Substitutions in a nanobody designed against an MmcQ/YjbR family DNA-binding protein

The target is an MmcQ/YjbR family DNA-binding protein with the sequence: MTVDDFRRIALSLEGAEEGSHMGAVDFRVGGRIFATLASAREGYGNLMLTPEQQRDFVEEAPDLFLAIKGGWGRMGATHIRLAAVQEDVLAGALRAAWKTGLEKSKRSGQAKTKKKKPLHG

The starting nanobody, numbered sequentially along its chain, is: QVQLVESGGGVVQPGRSLRLSCAASGFTFDDGYIGWYRQAPGKQRELVASIFAAVDTTNYADSVKGRFTISRDNSKNTMYLQMNSLKPEDTAVYYCARDGLGLRDLYDAEIYWGQGTQVTVSS

Folding the sequences together gives this model.
């Protein structure tokens, strides 16, 4: 699959929109990023998965999926190897990320009324 | 707590060079998106250069390509912007930036900013 294939499939998901974050293309649902092309030059698409989804994908297909380094990877962000992946696998993985992003966007809308976001600095 | 402190700004003549530094506390520059933005008077803040640290991929605004270089020294927890061949159009407040993605969650694209350092390029 190509970067254009990744973009096409990501944007095919209901309510998905293309954006950018610090100069890299991203894809959002309900204002939440579910996928990015920040690692496209290295042959990866990036998926914003849960740690549980990441573990399952990496264990089932370690030749296609690997955890992103650092805090992104610890929170579930996962590279997918575009050159090796077939369309059905890519579409399934993007849908999993999109569904999680959609669920997070709905909870964030509710959480805004409670205002619990502790950041000191 | 997350803090970013820029330094190295100043007044220089066209064609000269400056090196900006950004010291971080409360997080590291070996992770996430890190970068430099600038804001000229009366204009919106714009991206100058960025690094996606996980794969060390850089991005530059077209107006600075070939003149500016973003880098980091993880042992000093410091990010740099080397600015060569400076032009009057580069006059702006320069901001160090780090995204919140991977610090708190993976869904909000919140950016943490420094206080800024002034760069003025004039004869």
């Amino acid at each position: 699959m190509t970067v254009d294939d990744f973009r096409r499939i990501a944007l095919s998901l209901e309510g998905a929109e293309e954006g950018s974050h610090m100069g890299a293309v991203d894809f959002r649902v309900g204002g939440r990023i579910f996928a990015t092309l920040a690692s496209a030059r290295e042959g990866y698409g990036n998926l914003m998965l849960t740690p549980e989804q990441q573990r399952d994908f990496v264990e089932e297909a370690p030749d296609l999926f690997l955890a992103i380094k650092g805090g992104w990877g610890r929170m579930g962000a996962t590279h997918i190897r575009l050159a090796a992946v077939q369309e059905d696998v890519l579409a399934g993985a993007l849908r999993a990320a999109w569904k999680t992003g959609l669920e997070k966007s709905k909870r964030s809308g509710q959480a805004k009324t409670k205002k619990k976001k502790p950041l000191h600095g | 707590q997350v803090q970013l402190v820029e330094s190295g700004g100043g007044v220089v003549q066209p064609g000269r060079s400056l090196r900006l530094s950004c010291a971080a506390s409360g997080f590291t520059f070996d992770d996430g998106y890190i970068g430099w933005y600038r804001q000229a008077p009366g204009k919106q803040r714009e991206l100058v250069a960025s690094i996606f640290a996980a794969v060390d991929t850089t991005n530059y605004a077209d107006s600075v390509k070939g003149r500016f270089t973003i880098s980091r020294d993880n042992s000093k927890n410091t990010m740099y912007l080397q600015m060569n061949s400076l032009k009057p159009e580069d006059t702006a407040v320069y901001y160090c930036a780090r995204d919140g993605l991977g610090l708190r969650d993976l869904y909000d694209a919140e950016i943490y900013w420094g206080q800024g350092t002034q760069v003025t390029v004039s004869s």

All structures and outcomes below express how a prediction model sees the interface, and none comes from a laboratory measurement.

Trial 1 makes the substitution A109G in CDR3, and the variant ranks higher than the starting design. Binder A109 rests against target H21, whereas G109 hydrogen bonds to it through the backbone. The pose shifts, and binder D99 moves its hydrogen bond from target H21 to W72. Glycine's flexibility may let the loop settle differently. This variant becomes the template, the best design so far, on which further substitutions are made.

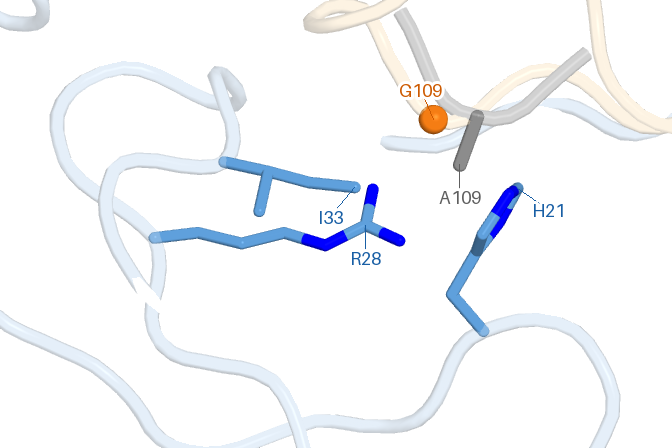
A109G is shown with target H21, R28 and I33, with the old side chain gray, the new residue orange and target residues blue. The close-ups each come from a single predicted structure, whose polar contacts are dashed; the text counts only contacts that most of the models share.

Trial 2 combines S50G and T57E in CDR2 and ranks far lower than the template. In the template, binder S50 hydrogen bonds to the backbone of target M22, and binder T57 lies against target R41. The variant cannot be placed reliably. Losing the serine hydroxyl is a plausible cost, but the two effects cannot be separated.

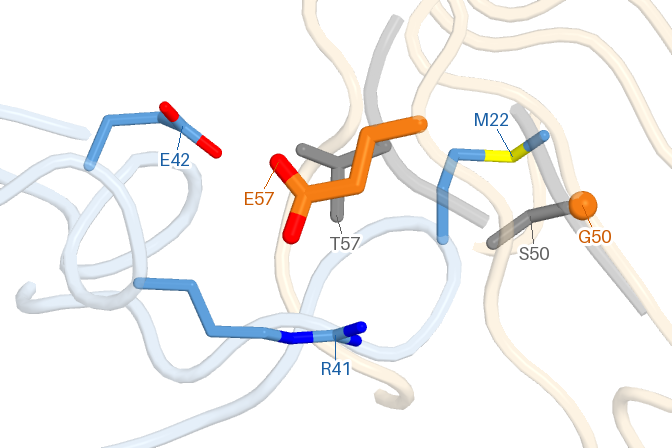
S50G and T57E are overlaid on the template's pose, near target M22, R41 and E42.

Trial 3, T58W in CDR2 with L101Y in CDR3, is inferior by the score. Binder position 58 loses its backbone hydrogen bond to target R41. Binder L101 touches target G71, while the tyrosine reaches target M48, W72 and M75. An aromatic ring should suit that nonpolar patch, so the penalty may come from the tryptophan or the tyrosine hydroxyl.

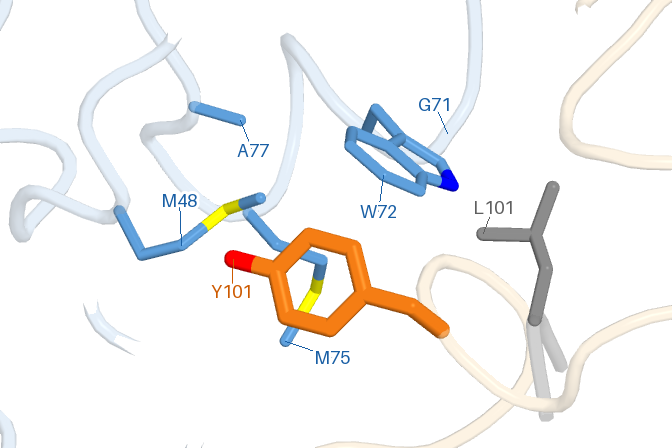
L101Y is shown among target M48, G71, W72, M75 and A77.

Trial 4 introduces E110Y in CDR3 and ranks about level with the template, which is retained. Binder E110 only grazes target H21 and K115 to K117, and the tyrosine only grazes H21. A few contacts disappear elsewhere, but this peripheral side chain appears to matter little.

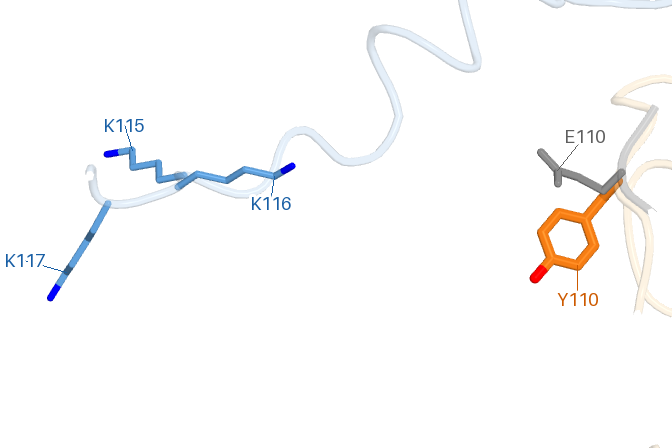
E110Y is shown near target K115, K116 and K117.

Trial 5 pairs G32W in CDR1 with D99Y in CDR3, and the result is far inferior by the score. Binder position 32 scarcely meets target W72 in either form. Binder position 99 exchanges its hydrogen bond to target W72 for one to R28 and packs against target H21, M22 and I33, while binder G109 and Y107 each lose a hydrogen bond. The added bulk may disturb CDR3, although neither substitution is isolated.

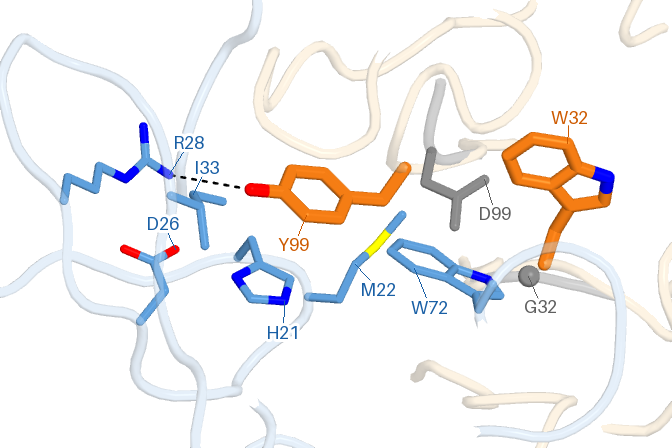
G32W and D99Y are shown with target H21, M22, R28, I33 and W72.

Trial 6, Y33V in CDR1 with L101F in CDR3, is superior by the score. Binder V33 keeps the tyrosine's contacts with target M22 and W72 but gives up H21 and A38. Binder position 101 leaves target G71 for H21, M48, W72 and M75, and binder D99 regains its hydrogen bond to target H21. Phenylalanine suits methionine and aromatic neighbors, and the smaller valine may make room for it, but the credit belongs to the pair. Both substitutions join A109G in the template.

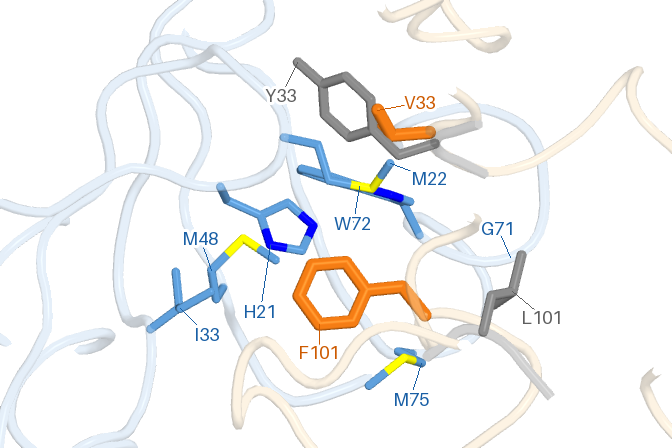
Y33V and L101F are shown among target H21, M22, M48, G71, W72 and M75.

Trial 7 places G35Y in CDR1 and ranks far lower than the new template. Binder G35 makes only marginal contact with target M22, and the variant has no dependable predicted placement. There may be too little space here for a large ring.

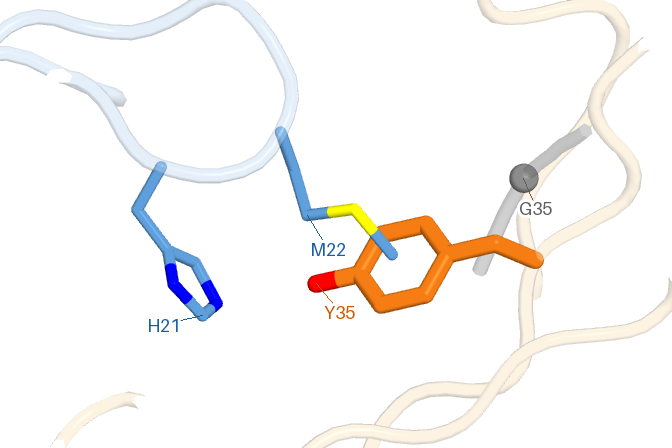
G35Y is shown beside target H21 and M22.

Trial 8, V55F in CDR2, is far inferior by the score. Binder V55 lies against target E42, and the phenylalanine extends this contact to target S39, Y44 and H79. Elsewhere, binder Y107 loses its hydrogen bond to the backbone of target L49. The changes are mostly gains in contact and do not explain so large a drop.

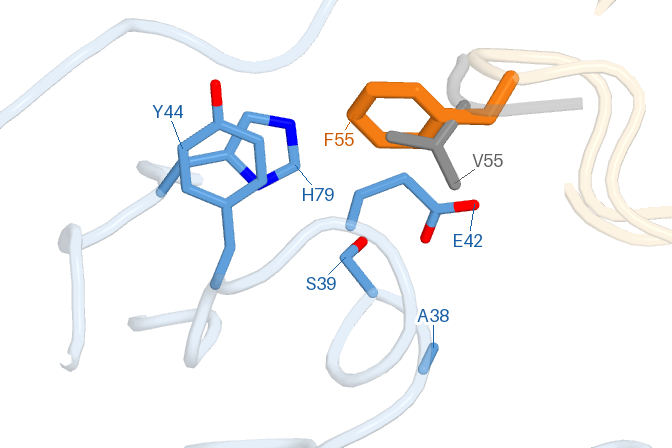
V55F is shown with target A38, S39, E42, Y44 and H79.

Trial 9 makes R104E and D105N in CDR3, and the variant ranks lower. Both original residues merely brush target M75, and neither replacement holds a stable contact. Binder Y107, however, loses its backbone hydrogen bond with target I33 and its packing against target I33 and M48. The pair may therefore act indirectly, by shaping the loop that presents Y107.

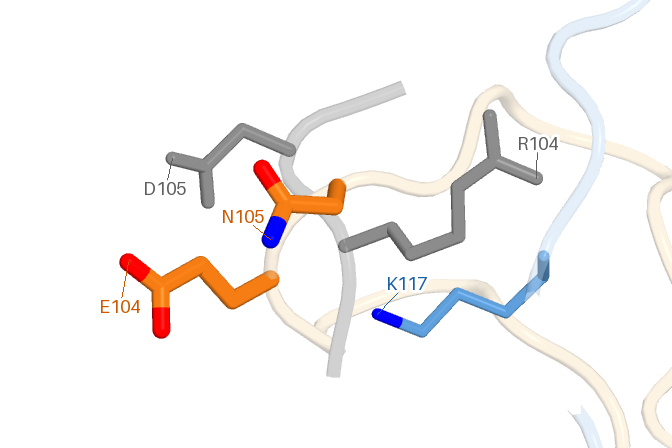
R104E and D105N are shown near target K117, with the template overlaid on the new pose.

Trial 10 introduces G102A in CDR3 and is inferior by the score. Binder G102 skims target G71, R74 and M75, all in a helix. The added methyl group presses against G71, and binder Y107 loses its hydrogen bond to the backbone of target L49. Even a small side chain may push the loop out of position or restrict a turn that glycine allows.

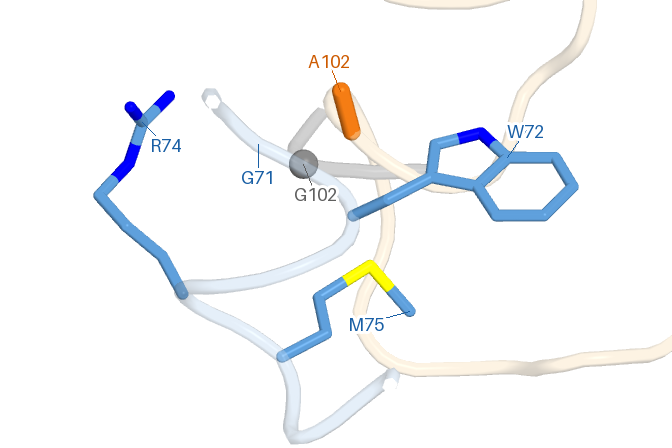
G102A is shown beside target G71, W72, R74 and M75.

Trial 11 combines A54W in CDR2 with R104M in CDR3 and ranks far lower. Binder A54 touches target K69, while the tryptophan also reaches target I68 and W72 and hydrogen bonds to S39. Binder position 104 loses its faint contact with target M75. Binder F52 parts from target W72, and binder Y107 loses packing with target I33 and a hydrogen bond to A77. This trial alone cannot apportion the loss.

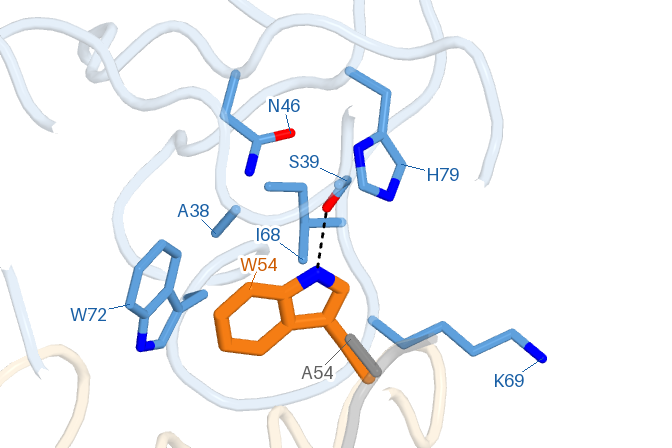
A54W is shown with target S39, I68, K69 and W72.

Trial 12, V33L in CDR1 with F52Y in CDR2, is far inferior by the score. In the template both binder residues lean on target W72, with V33 also meeting target M22 and F52 meeting target A38. The variant's pose is too uncertain to read. Enlarging both side chains may crowd their shared site, although either change could be responsible.

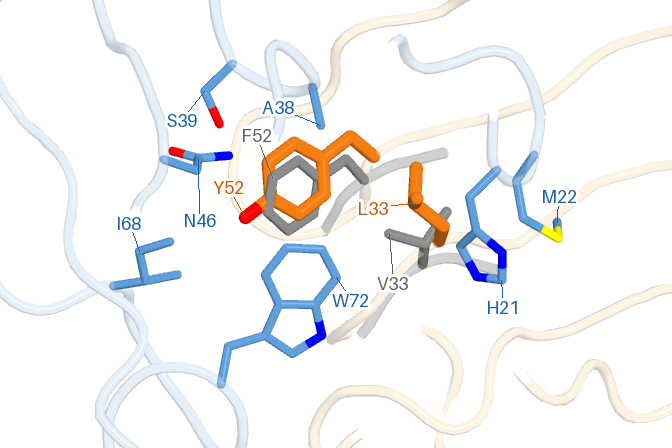
V33L and F52Y are shown among target H21, M22, A38 and W72.

Trial 13 makes Y107L and D108N in CDR3, and the design ranks lower. Binder Y107 nestles against target I33, M48 and M75 and hydrogen bonds to the backbone of target L49, M75 and A77. Leucine preserves a separate backbone-to-backbone bond with target I33 but otherwise turns to target R32 and K104. Binder position 108 stays peripheral, so loss of the tyrosine ring and hydroxyl is the likelier, though unproven, cause.

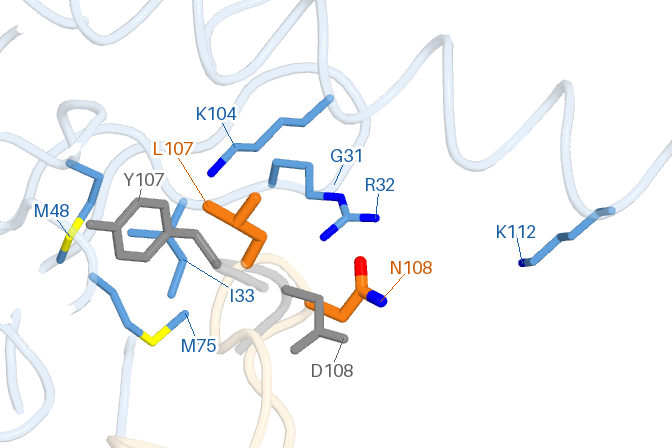
Y107L and D108N are shown with target R32, I33, M48, M75 and K104.

Trial 14 tests A54W alone and is far inferior by the score. As in trial 11, the tryptophan meets target S39, I68 and W72, though here the alanine's contact with target K69 is gone. Binder F52 again leaves target W72, and binder Y107 again loses its bond to target A77. A54W is thus sufficient for a large drop, probably because it displaces F52.

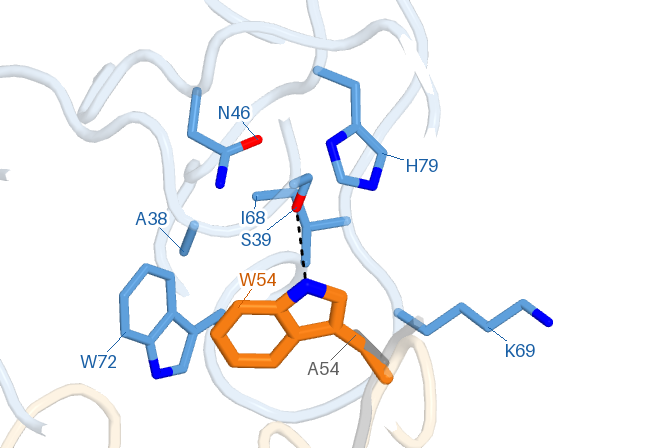
A54W is shown among target A38, S39, I68, K69 and W72.

Trial 15 pairs V55G in CDR2 with G102S in CDR3 and ranks far lower. The substitutions remove the side chain that rests on target E42 and add one beside target G71, R74 and M75. No trustworthy pose emerges, so contacts cannot explain the result, although a cost at binder position 102 would agree with trial 10.

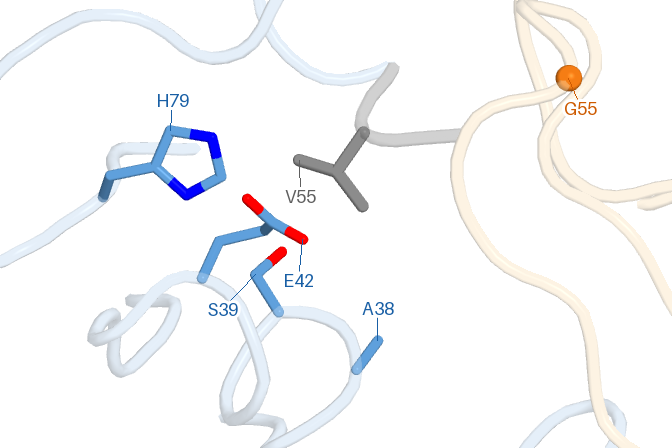
V55G is overlaid on the template's pose, near target A38, S39, E42 and H79.

Trial 16, G102L in CDR3, ranks lower. Where glycine makes only light contact, leucine packs against target G71 and W72. Binder D99 loses its hydrogen bond to target H21, and binder Y107 loses those to target L49 and A77. As with alanine, local packing seems to come at the expense of polar contacts along the loop.

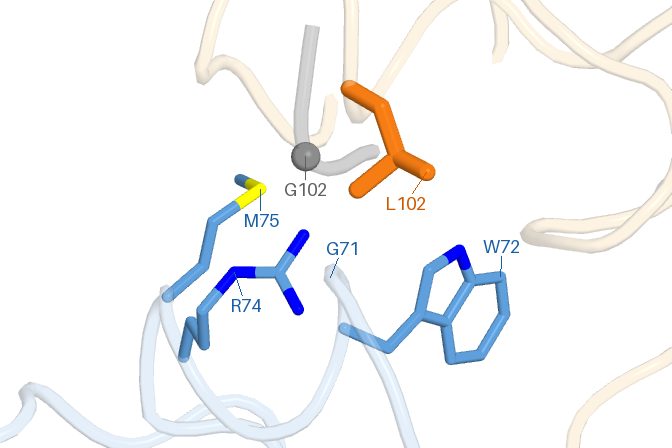
G102L is shown beside target G71, W72, R74 and M75.

Trial 17 combines F52V in CDR2 with Y107R in CDR3 and is far inferior by the score. Binder position 52 keeps target A38 but no longer reaches W72. The arginine retains none of the tyrosine's packing or hydrogen bonds and only brushes target R32, a like charge. The pose shifts, and binder D99 and F101 each lose an interaction with target H21. Either missing ring could contribute to the drop.

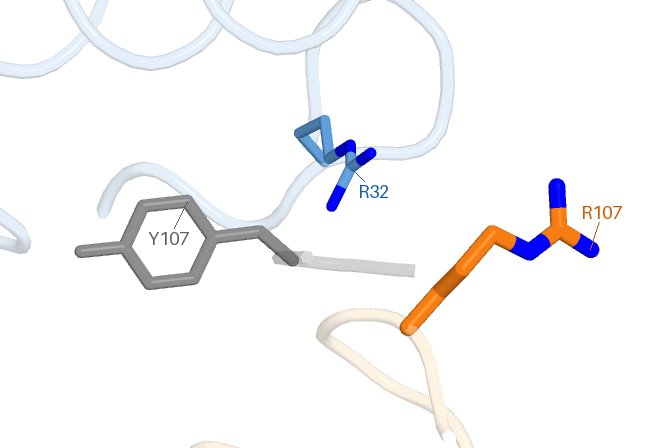
Y107R is shown near target R32, with the template overlaid on the new pose.

The best design overall is the template from trial 6, which carries Y33V, L101F and A109G. It ranks far higher than the starting design, and its interface is predicted with confidence.

Its sequence is: QVQLVESGGGVVQPGRSLRLSCAASGFTFDDGVIGWYRQAPGKQRELVASIFAAVDTTNYADSVKGRFTISRDNSKNTMYLQMNSLKPEDTAVYYCARDGFGLRDLYDGEIYWGQGTQVTVSS

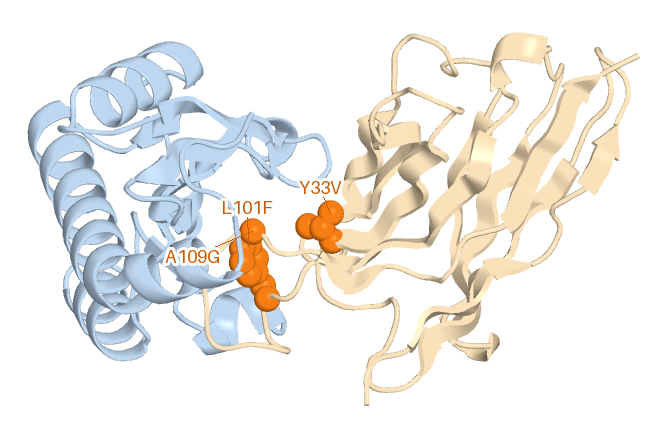
The final complex is shown with the target pale blue, the binder pale orange and the side chains that differ from the start as orange spheres.

The predictions favor a binder that covers target H21, M22, I33, M48, W72 and M75 with closely fitted nonpolar groups and well-placed hydrogen bonds. In CDR3, this means phenylalanine at 101, aspartate at 99 to bond with target H21 and W72, and tyrosine at 107, which both packs and bonds to the target backbone. Binder F52 and a compact V33 complete the contacts around target W72. Binder L47, I111 and the hydroxyl of S50 engage target M22, while binder D31 pairs with target R74 and the backbone of binder T58 bonds to target R41. Several of these preferences rest on paired substitutions or on modeled contacts alone.

Around this core, the predictions favor small binder residues: glycine at 35, 102 and 109, alanine at 54 and valine at 55. They disfavor the variants that remove the ring at 52 or 107 or that change R104 and D105 together. They also disfavor added bulk at 35, 54, 55 and 102, even where the larger side chain touches more of the target.